# Nanobody mutations at the surface of a DUF2922 protein

The target is a DUF2922 domain-containing protein from Companilactobacillus. Its binding site consists of a strand and a neighboring patch of helix and loop, where hydrophobic side chains lie among charged ones.

Target sequence: MKKLQLSFKTAAGKRRDLVLNYVKDDLDPLVVKNAMDKITASKIFEKDTVQLFAEVASAKYVQRTETEIFKTKLS

Starting nanobody: QVQLVESGGGLVQPGGSLRLSCAASGFSFDDLSMNWVRQPPGKGLEWVSAIGRNKNYTYYADSVEGRFTIIRDNDKKMVYLQMTSLKTEDTAVYYCARVYQDEDDPDTYNLDPEGQGTQVTVSS

The predicted pose of the binder on its target:
Amino acid sequence: MKKLQLSFKTAAGKRRDLVLNYVKDDLDPLVVKNAMDKITASKIFEKDTVQLFAEVASAKYVQRTETEIFKTKLS
Amino acid sequence: QVQLVESGGGLVQPGGSLRLSCAASGFSFDDLSMNWVRQPPGKGLEWVSAIGRNKNYTYYADSVEGRFTIIRDNDKKMVYLQMTSLKTEDTAVYYCARVYQDEDDPDTYNLDPEGQGTQVTVSS
Repeated sequence: MKKLQLSFKTAAGKRRDLVLNYVKDDLDPLVVKNAMDKITASKIFEKDTVQLFAEVASAKYVQRTETEIFKTKLS
Repeated sequence: QVQLVESGGGLVQPGGSLRLSCAASGFSFDDLSMNWVRQPPGKGLEWVSAIGRNKNYTYYADSVEGRFTIIRDNDKKMVYLQMTSLKTEDTAVYYCARVYQDEDDPDTYNLDPEGQGTQVTVSS
């Protein structure tokens, strides 16, 4: 299962990530960038009067894969 | 316990209207943005709309802008999605959702559906 991780900076310059689970895994980069630009313009997302998603930084899909090397039976 | 309960879905014809409701409890509703997301058949979630603590701050996906209106009622702890000019492409399960800070990573916020959703089907 892939997660879409949208990375922003706050108005204070700190990194903040917005993670969406269960999203379509082949989104057009321009669609993602446009959505992030709309998020930064919206002023919706704030905490303690600080805009969380003030500046676009990056976007990526994140997928966790585990490959079992060994498993101890009944340990 | 956080609960989000969606309702108001149904079968409508193209060009029709529906109003979805979301009843919220178990969290500080007045202090959070509220969102609508949808899952079309066989596809992943799409972000549809959002409304801030300040009701004047709204977001709409390009595909629904001009047709859908998000509304919040803090007294009733409700969020609504007024849908008009519905198209077959709007067929989906609709969920309300909150953006919340991850318990393990304070730099991360999550947007996930938490309720059962409500089915909207647009078909002639």

Residues are numbered sequentially along each chain, without an antibody scheme. In the starting model, the binder's CDR3 loop pairs with the target strand at Asp17 and Val19, while CDR2 and nearby framework residues face the target from Lys38 to Glu46. All structures and effects on binding are computed predictions and may be mistaken.

Each mutant is made from, and compared with, the template, meaning the best design so far.

## CDR2 and the strand pairing

The binder mutation Thr58→Val changes a CDR2 residue that only grazes target Ile44. The calculation rates it about level with the template, which is kept. Valine lightly brushes target Ser42 and Ile44, so the position is probably too peripheral for its hydroxyl to matter.

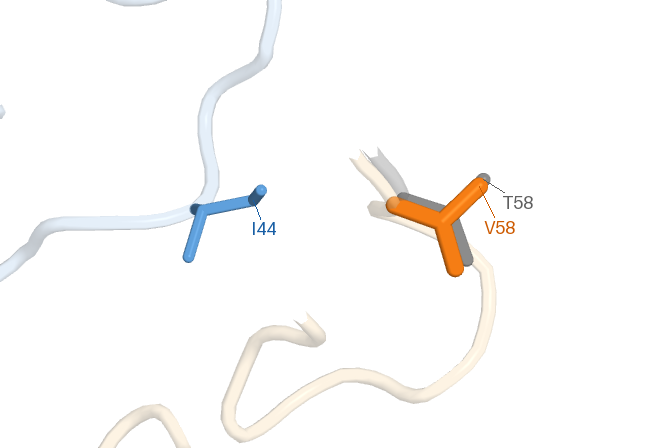
Thr58→Val beside target Ile44, with the old side chain in gray, the new one in orange and the target in blue. Each close-up shows one of several predicted models, with close polar atoms joined by dashes; the text follows the consensus of the predictions, so the two can differ.

In CDR3, Asp107→Lys reverses the charge of a residue that forms a salt bridge with target Arg16 and a backbone hydrogen bond with target Asp17. The mutant is predicted to bind better and becomes the template. The backbone bond survives, though the salt bridge is lost. A positive side chain may suit the adjacent target Asp17, and may also ease repulsion within the binder's very acidic loop.

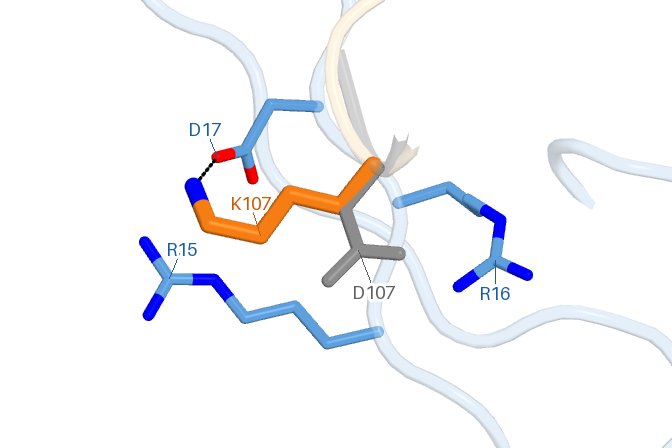
Asp107→Lys with target Arg15, Arg16 and Asp17.

Tyr57→Glu and Asp112→His together replace a tyrosine lying against target Lys43 and Ile44 and an aspartate hydrogen-bonded to target Asn21. The calculation strongly disfavors the pair. Glu57 keeps only the Ile44 contact, His112 touches Asn21 without the bond, and binder Trp47 loses target Leu18 and Ile39. An acid near target Glu46 is a plausible liability, but the two mutations are not tested separately.

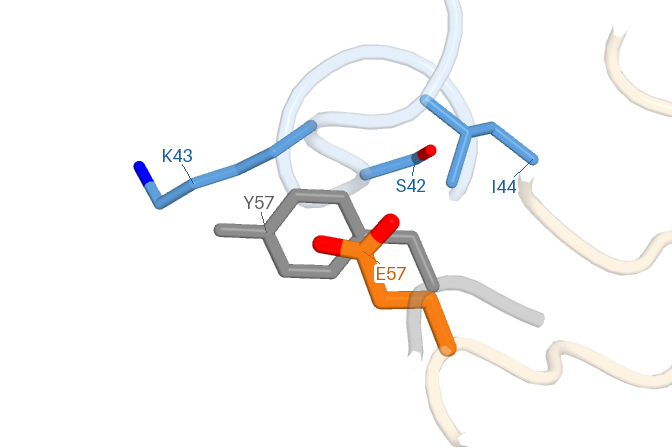
Tyr57→Glu with target Ser42, Lys43 and Ile44.

Leu111→Thr shortens a binder residue that rests on target Leu20 and shares a backbone hydrogen bond with target Val19. Predicted binding is worse. Threonine preserves the bond but no longer reaches Leu20, which suggests that hydrophobic contact adds to the strand pairing here.

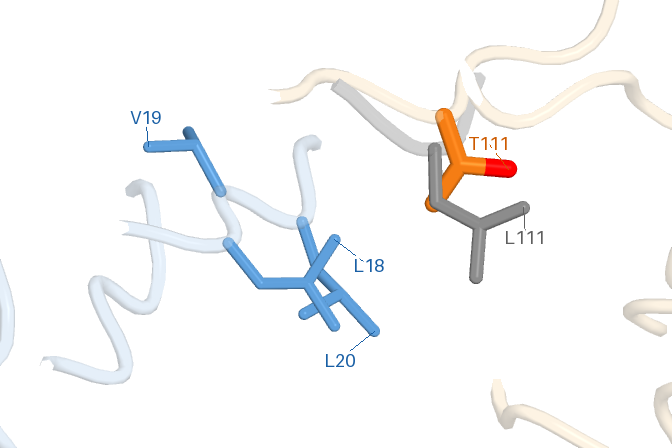
Leu111→Thr with target Leu18, Val19 and Leu20.

Thr58→Gln and Tyr59→Thr alter adjacent binder residues, the first skimming target Ile44 and the second leaning on target Lys38. The prediction is essentially unchanged, and the template stays. Gln58 remains marginal, while Thr59 meets target Ser42 and Ile44. Binder Trp47 loses target Leu18, Ile39 and Phe45, and binder Val99 picks up Leu18, so gains and losses may roughly cancel.

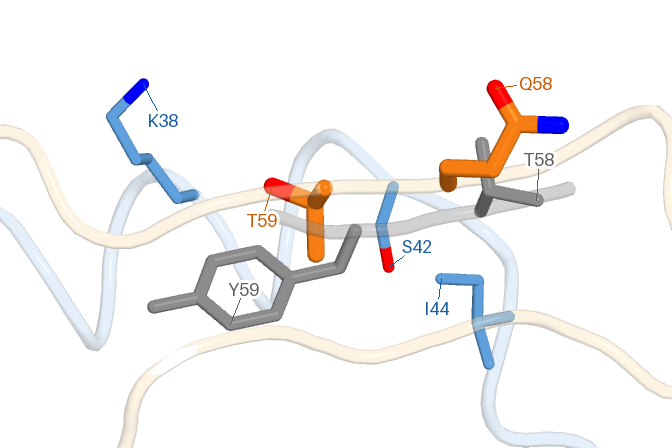
Tyr59→Thr and Thr58→Gln with target Lys38, Ser42 and Ile44.

Tyr57→Arg puts a long, positive side chain where the binder's ring meets target Lys43 and Ile44. It is favored by the calculation and carried forward. Arginine retains both contacts, hydrogen-bonds to the Lys43 backbone and takes over the salt bridge to target Glu46 from binder Arg53. Combining packing with these polar interactions probably explains the gain, and fits the poor showing of the mutant containing Glu57.

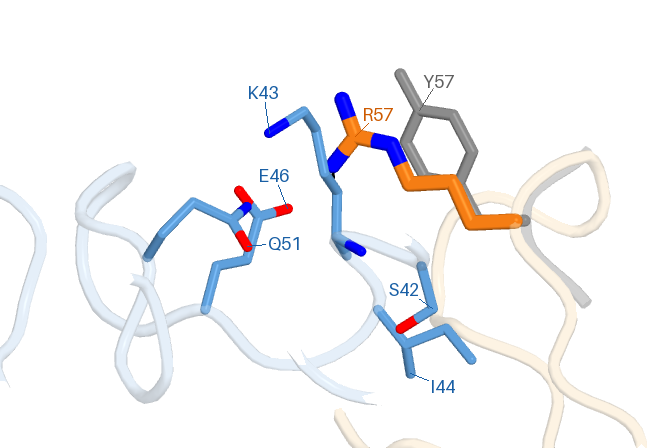
Tyr57→Arg with target Lys43, Ile44, Glu46 and their neighbors.

## CDR3 and the surroundings of target Phe45

Ile51→Trp enlarges a binder residue that scarcely reaches target Ile44, and the accompanying Thr108→Asp adds charge to one that sits on target Val19. This mutant is predicted to bind much worse. Trp51 gains no real contact, and Asp108 stays on Val19 but lies close to target Asp17. Binder Lys107 also approaches target Arg15, and binder Glu65 loses its salt bridge to target Lys38. Like-charge repulsion may contribute, as may the bulk of the tryptophan.

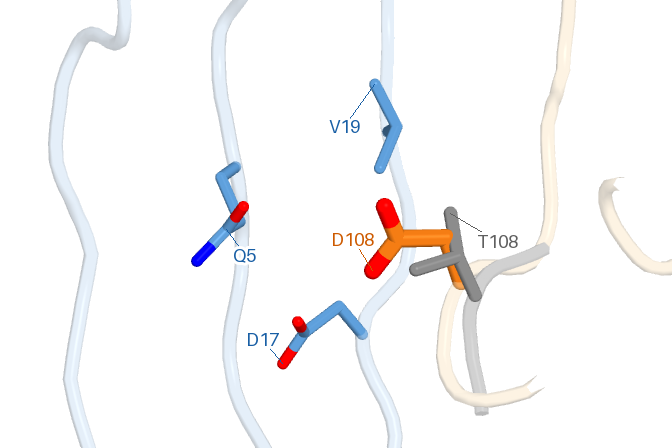
Thr108→Asp with target Gln5, Asp17 and Val19.

At the base of CDR3, Val99→Asp replaces a small hydrophobic residue in contact with target Phe45. The mutant is heavily disfavored by the calculation. Aspartate still lies against the ring, and binder Leu111 loses target Leu20. The likely cost is stripping water from a carboxylate in nonpolar surroundings.

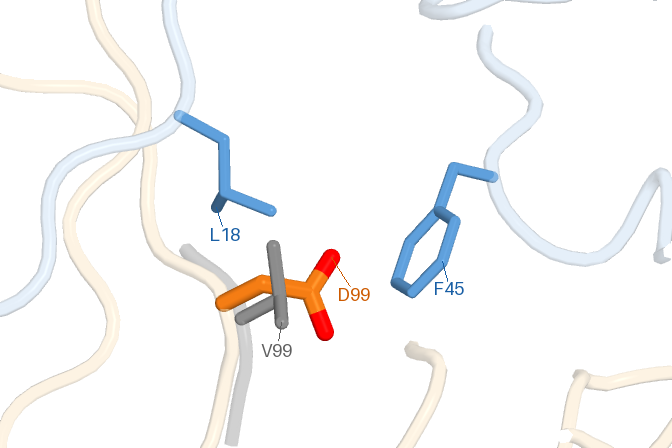
Val99→Asp with target Leu18 and Phe45.

Asp112→Leu places a nonpolar side chain where the binder hydrogen-bonds to target Asn21. Predicted binding hardly moves, so the template keeps aspartate. Leucine settles against target Asn21 and Tyr22, and this packing may make up for the missing bond.

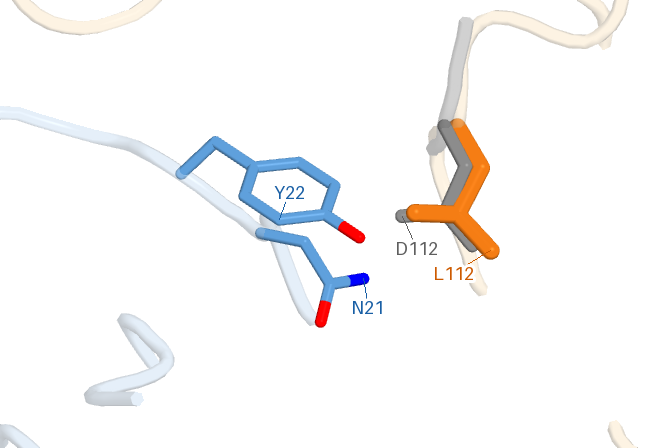
Asp112→Leu with target Asn21 and Tyr22.

Asn35→Ile changes a binder residue just past CDR1 that makes only glancing contact with target Phe45. The calculation disfavors it. Isoleucine does engage the ring, so the contacts do not explain the result. Asparagine may have a structural role within the nanobody.

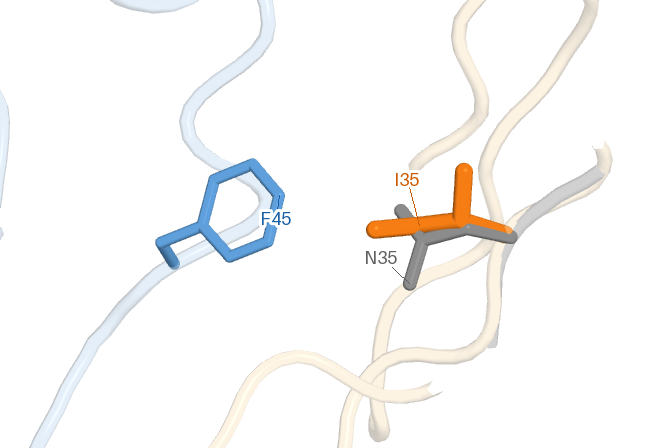
Asn35→Ile with target Phe45.

Asn35→Gly removes that same side chain, alongside Tyr109→Trp. Binder Tyr109 pairs through its backbone with target Asp17 and Val19 and lays its ring on target Leu52 and Phe53. The double mutant is predicted to bind far worse. Gly35 has no stable target contact, whereas Trp109 keeps the tyrosine's partners and adds target Lys47. The contacts offer little explanation, though a cavity at 35 or crowding at 109 is possible.

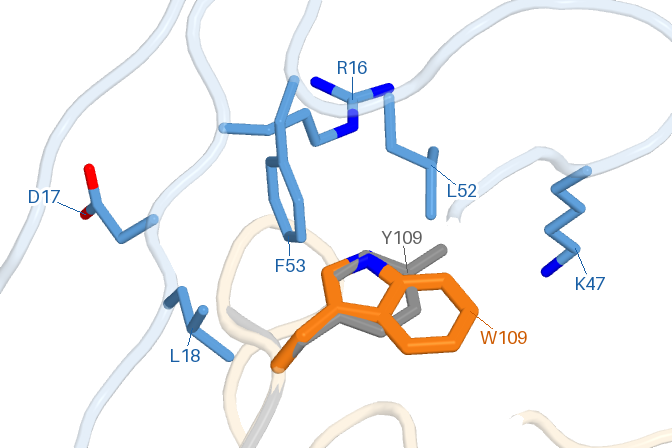
Tyr109→Trp with target residues including Asp17, Lys47, Leu52 and Phe53.

Gly52→Ile adds bulk at a CDR2 position on the fringe of target Ile44, while Tyr109→Phe takes the hydroxyl off the ring beside target Leu52 and Phe53. The combination is strongly disfavored by the calculation. No reliable binding arrangement emerges, so new contacts cannot be read. CDR2 may lack room for isoleucine, or the hydroxyl may matter.

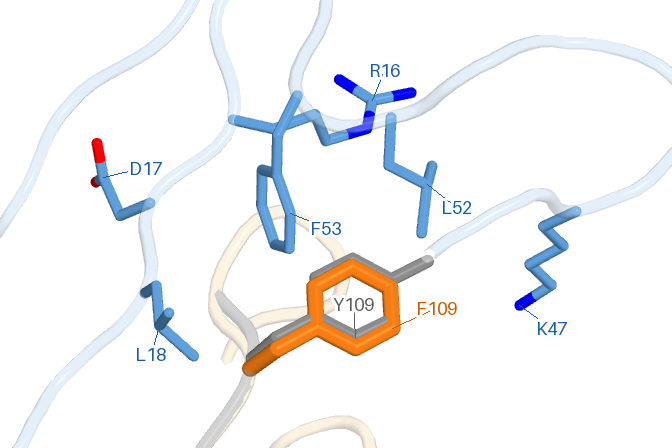
Tyr109→Phe with target residues including Arg16, Asp17, Leu52 and Phe53.

Val99→Met lengthens the binder side chain that touches target Phe45, keeping it hydrophobic. The mutant is predicted to bind worse. Methionine reaches target Leu18 and Phe53 as well as Phe45, so wider contact is not sufficient. Fitting a long, flexible chain into this space may cost more than it returns.

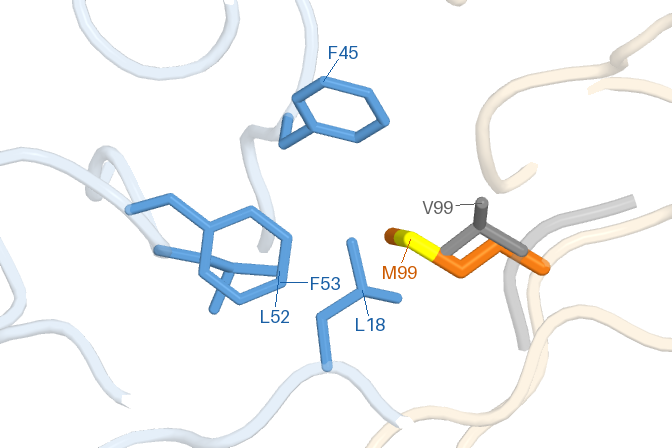
Val99→Met with target Leu18, Phe45, Leu52 and Phe53.

## The target helix and the adjoining hydrophobic patch

Tyr59→Arg introduces a positive charge where the binder's ring lies along target Lys38. Predicted binding falls sharply. Arginine turns to target Ser42 and Ile44 and hydrogen-bonds to the backbone of target Ala41, while binder Trp47 loses target Leu18, Ile39 and Phe45. The neutral mutant containing Thr59 shows the same Trp47 losses, so the charge near Lys38 is a likelier cause.

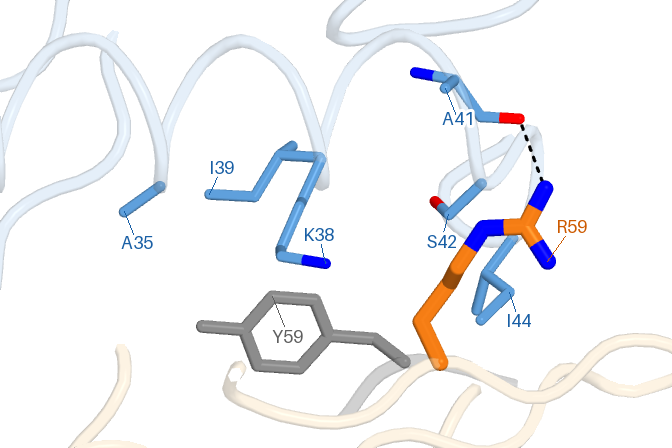
Tyr59→Arg with target residues including Lys38, Ala41, Ser42 and Ile44.

Val99→Ile adds a carbon to the binder residue on target Phe45, and Asn110→Tyr enlarges one that just brushes target Leu18 and Val19. The calculation favors this mutant, and both mutations enter the template. Ile99 spans target Phe45 and Phe53, and Tyr110 lies on Val19. Nearby packing shifts too: binder Asn35 gains Phe45, and binder Ser33 and Ala50 meet target Ile44 as binder Arg57 leaves it. Isoleucine may fill the space while keeping valine's branched shape, and tyrosine may cover the strand better, but the gain cannot be assigned to either alone.

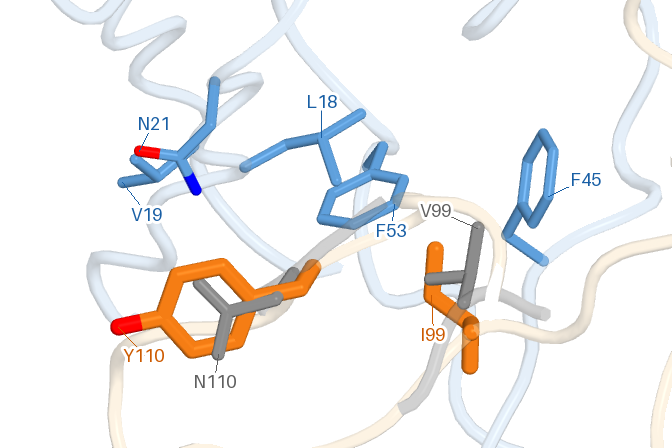
Val99→Ile and Asn110→Tyr with target Leu18, Val19, Asn21, Phe45 and Phe53.

Ser33→Lys and Thr108→Val replace binder residues that contact target Ile44 and Val19, respectively. The pair is predicted to bind much worse, and the modelled complex is too uncertain to interpret. Valine is close to threonine in shape, so a long, charged lysine beside the hydrophobic patch is the more natural suspect, though this remains a guess.

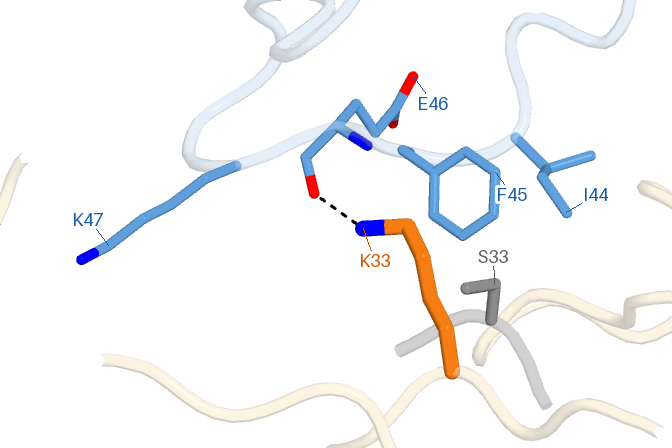
Ser33→Lys with target Ile44, Phe45, Glu46 and Lys47.

Tyr59→Thr, now on its own, removes the binder ring that rests against target Lys38. The calculation disfavors it. Threonine again moves to target Ser42 and Ile44, and binder Trp47 loses target Phe45 as neighboring contacts rearrange. The earlier neutral result involved Gln58 and a different template, so the cost of losing this tyrosine seems to depend on its surroundings.

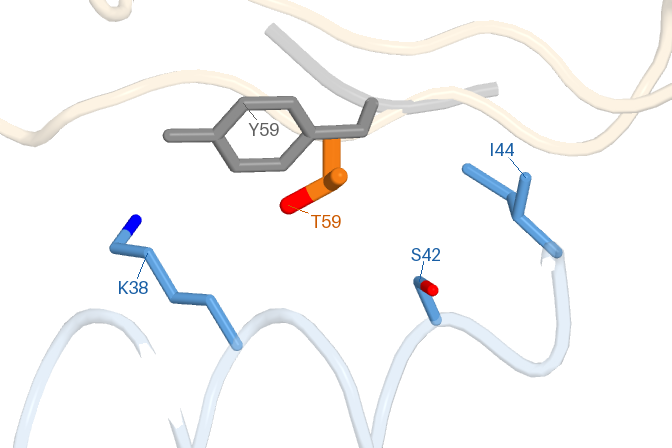
Tyr59→Thr with target Lys38, Ser42 and Ile44.

Ile99→Tyr sets an aromatic ring at the binder position touching target Phe45 and Phe53. Binding is predicted to be far worse. Tyrosine keeps Phe45, trades Phe53 for target Leu52 and hydrogen-bonds to the backbone of target Glu46. Meanwhile binder Asn35, Arg53 and Tyr109 lose their respective contacts with target Phe45, Glu46 and Arg16. The ring is probably too large to fit without displacing its neighbors.

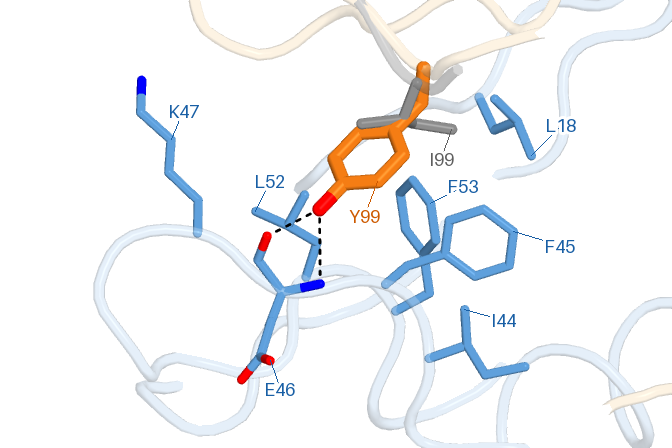
Ile99→Tyr with target residues including Phe45, Glu46, Leu52 and Phe53.

## The whole interface

The best design carries Tyr57→Arg, Val99→Ile, Asp107→Lys and Asn110→Tyr. It is predicted to bind far better than the starting nanobody, and its interface is modelled with confidence.

Final sequence: QVQLVESGGGLVQPGGSLRLSCAASGFSFDDLSMNWVRQPPGKGLEWVSAIGRNKNRTYYADSVEGRFTIIRDNDKKMVYLQMTSLKTEDTAVYYCARIYQDEDDPKTYYLDPEGQGTQVTVSS

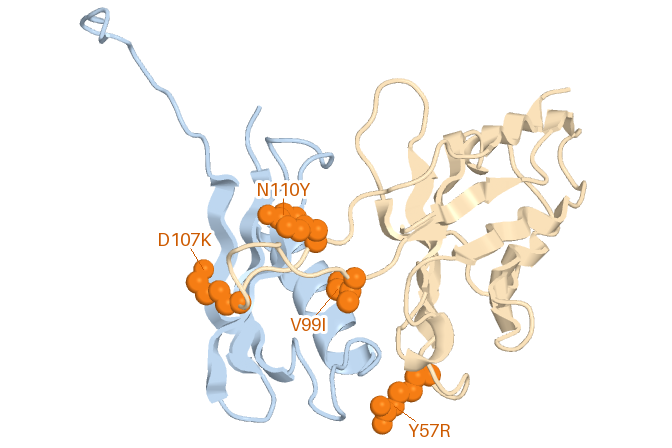
The final complex, with the target in pale blue, the binder in pale orange and the side chains that differ from the start as orange spheres.

Along the target strand, the predictions favor backbone pairing supported by suitable side chains. Binder Lys107 and Tyr109 pair with the strand at target Asp17 and Val19, and framework Leu45 pairs with target Tyr22 just beyond it. Lysine is preferred to aspartate at 107 and forms a salt bridge with Asp17 in the final model, while binder Thr108 and Tyr110 cover Val19. Leucine is preferred to threonine at 111, although its contacts are not evident in the final model. Position 112 accepts aspartate or leucine.

At target Phe45 and Phe53, the predictions favor a compact, branched hydrophobic residue at binder position 99, either valine or isoleucine, with binder Trp47 and Asn35 alongside. Toward the helix, they favor arginine at binder position 57, near the target's Lys43 backbone and Glu46, and tyrosine at 59 against target Lys38. Binder position 58 appears tolerant.

The calculation argues against a charged, long or aromatic residue at binder position 99, as tested with aspartate, methionine and tyrosine, and against arginine at 59 or isoleucine at 35. Acids at 57 or 108, added bulk at 33, 51 or 52, and replacements for Tyr109 also call for caution, though that evidence comes only from double mutants. Across this site, matching size and charge appears to matter more to predicted binding than adding contacts.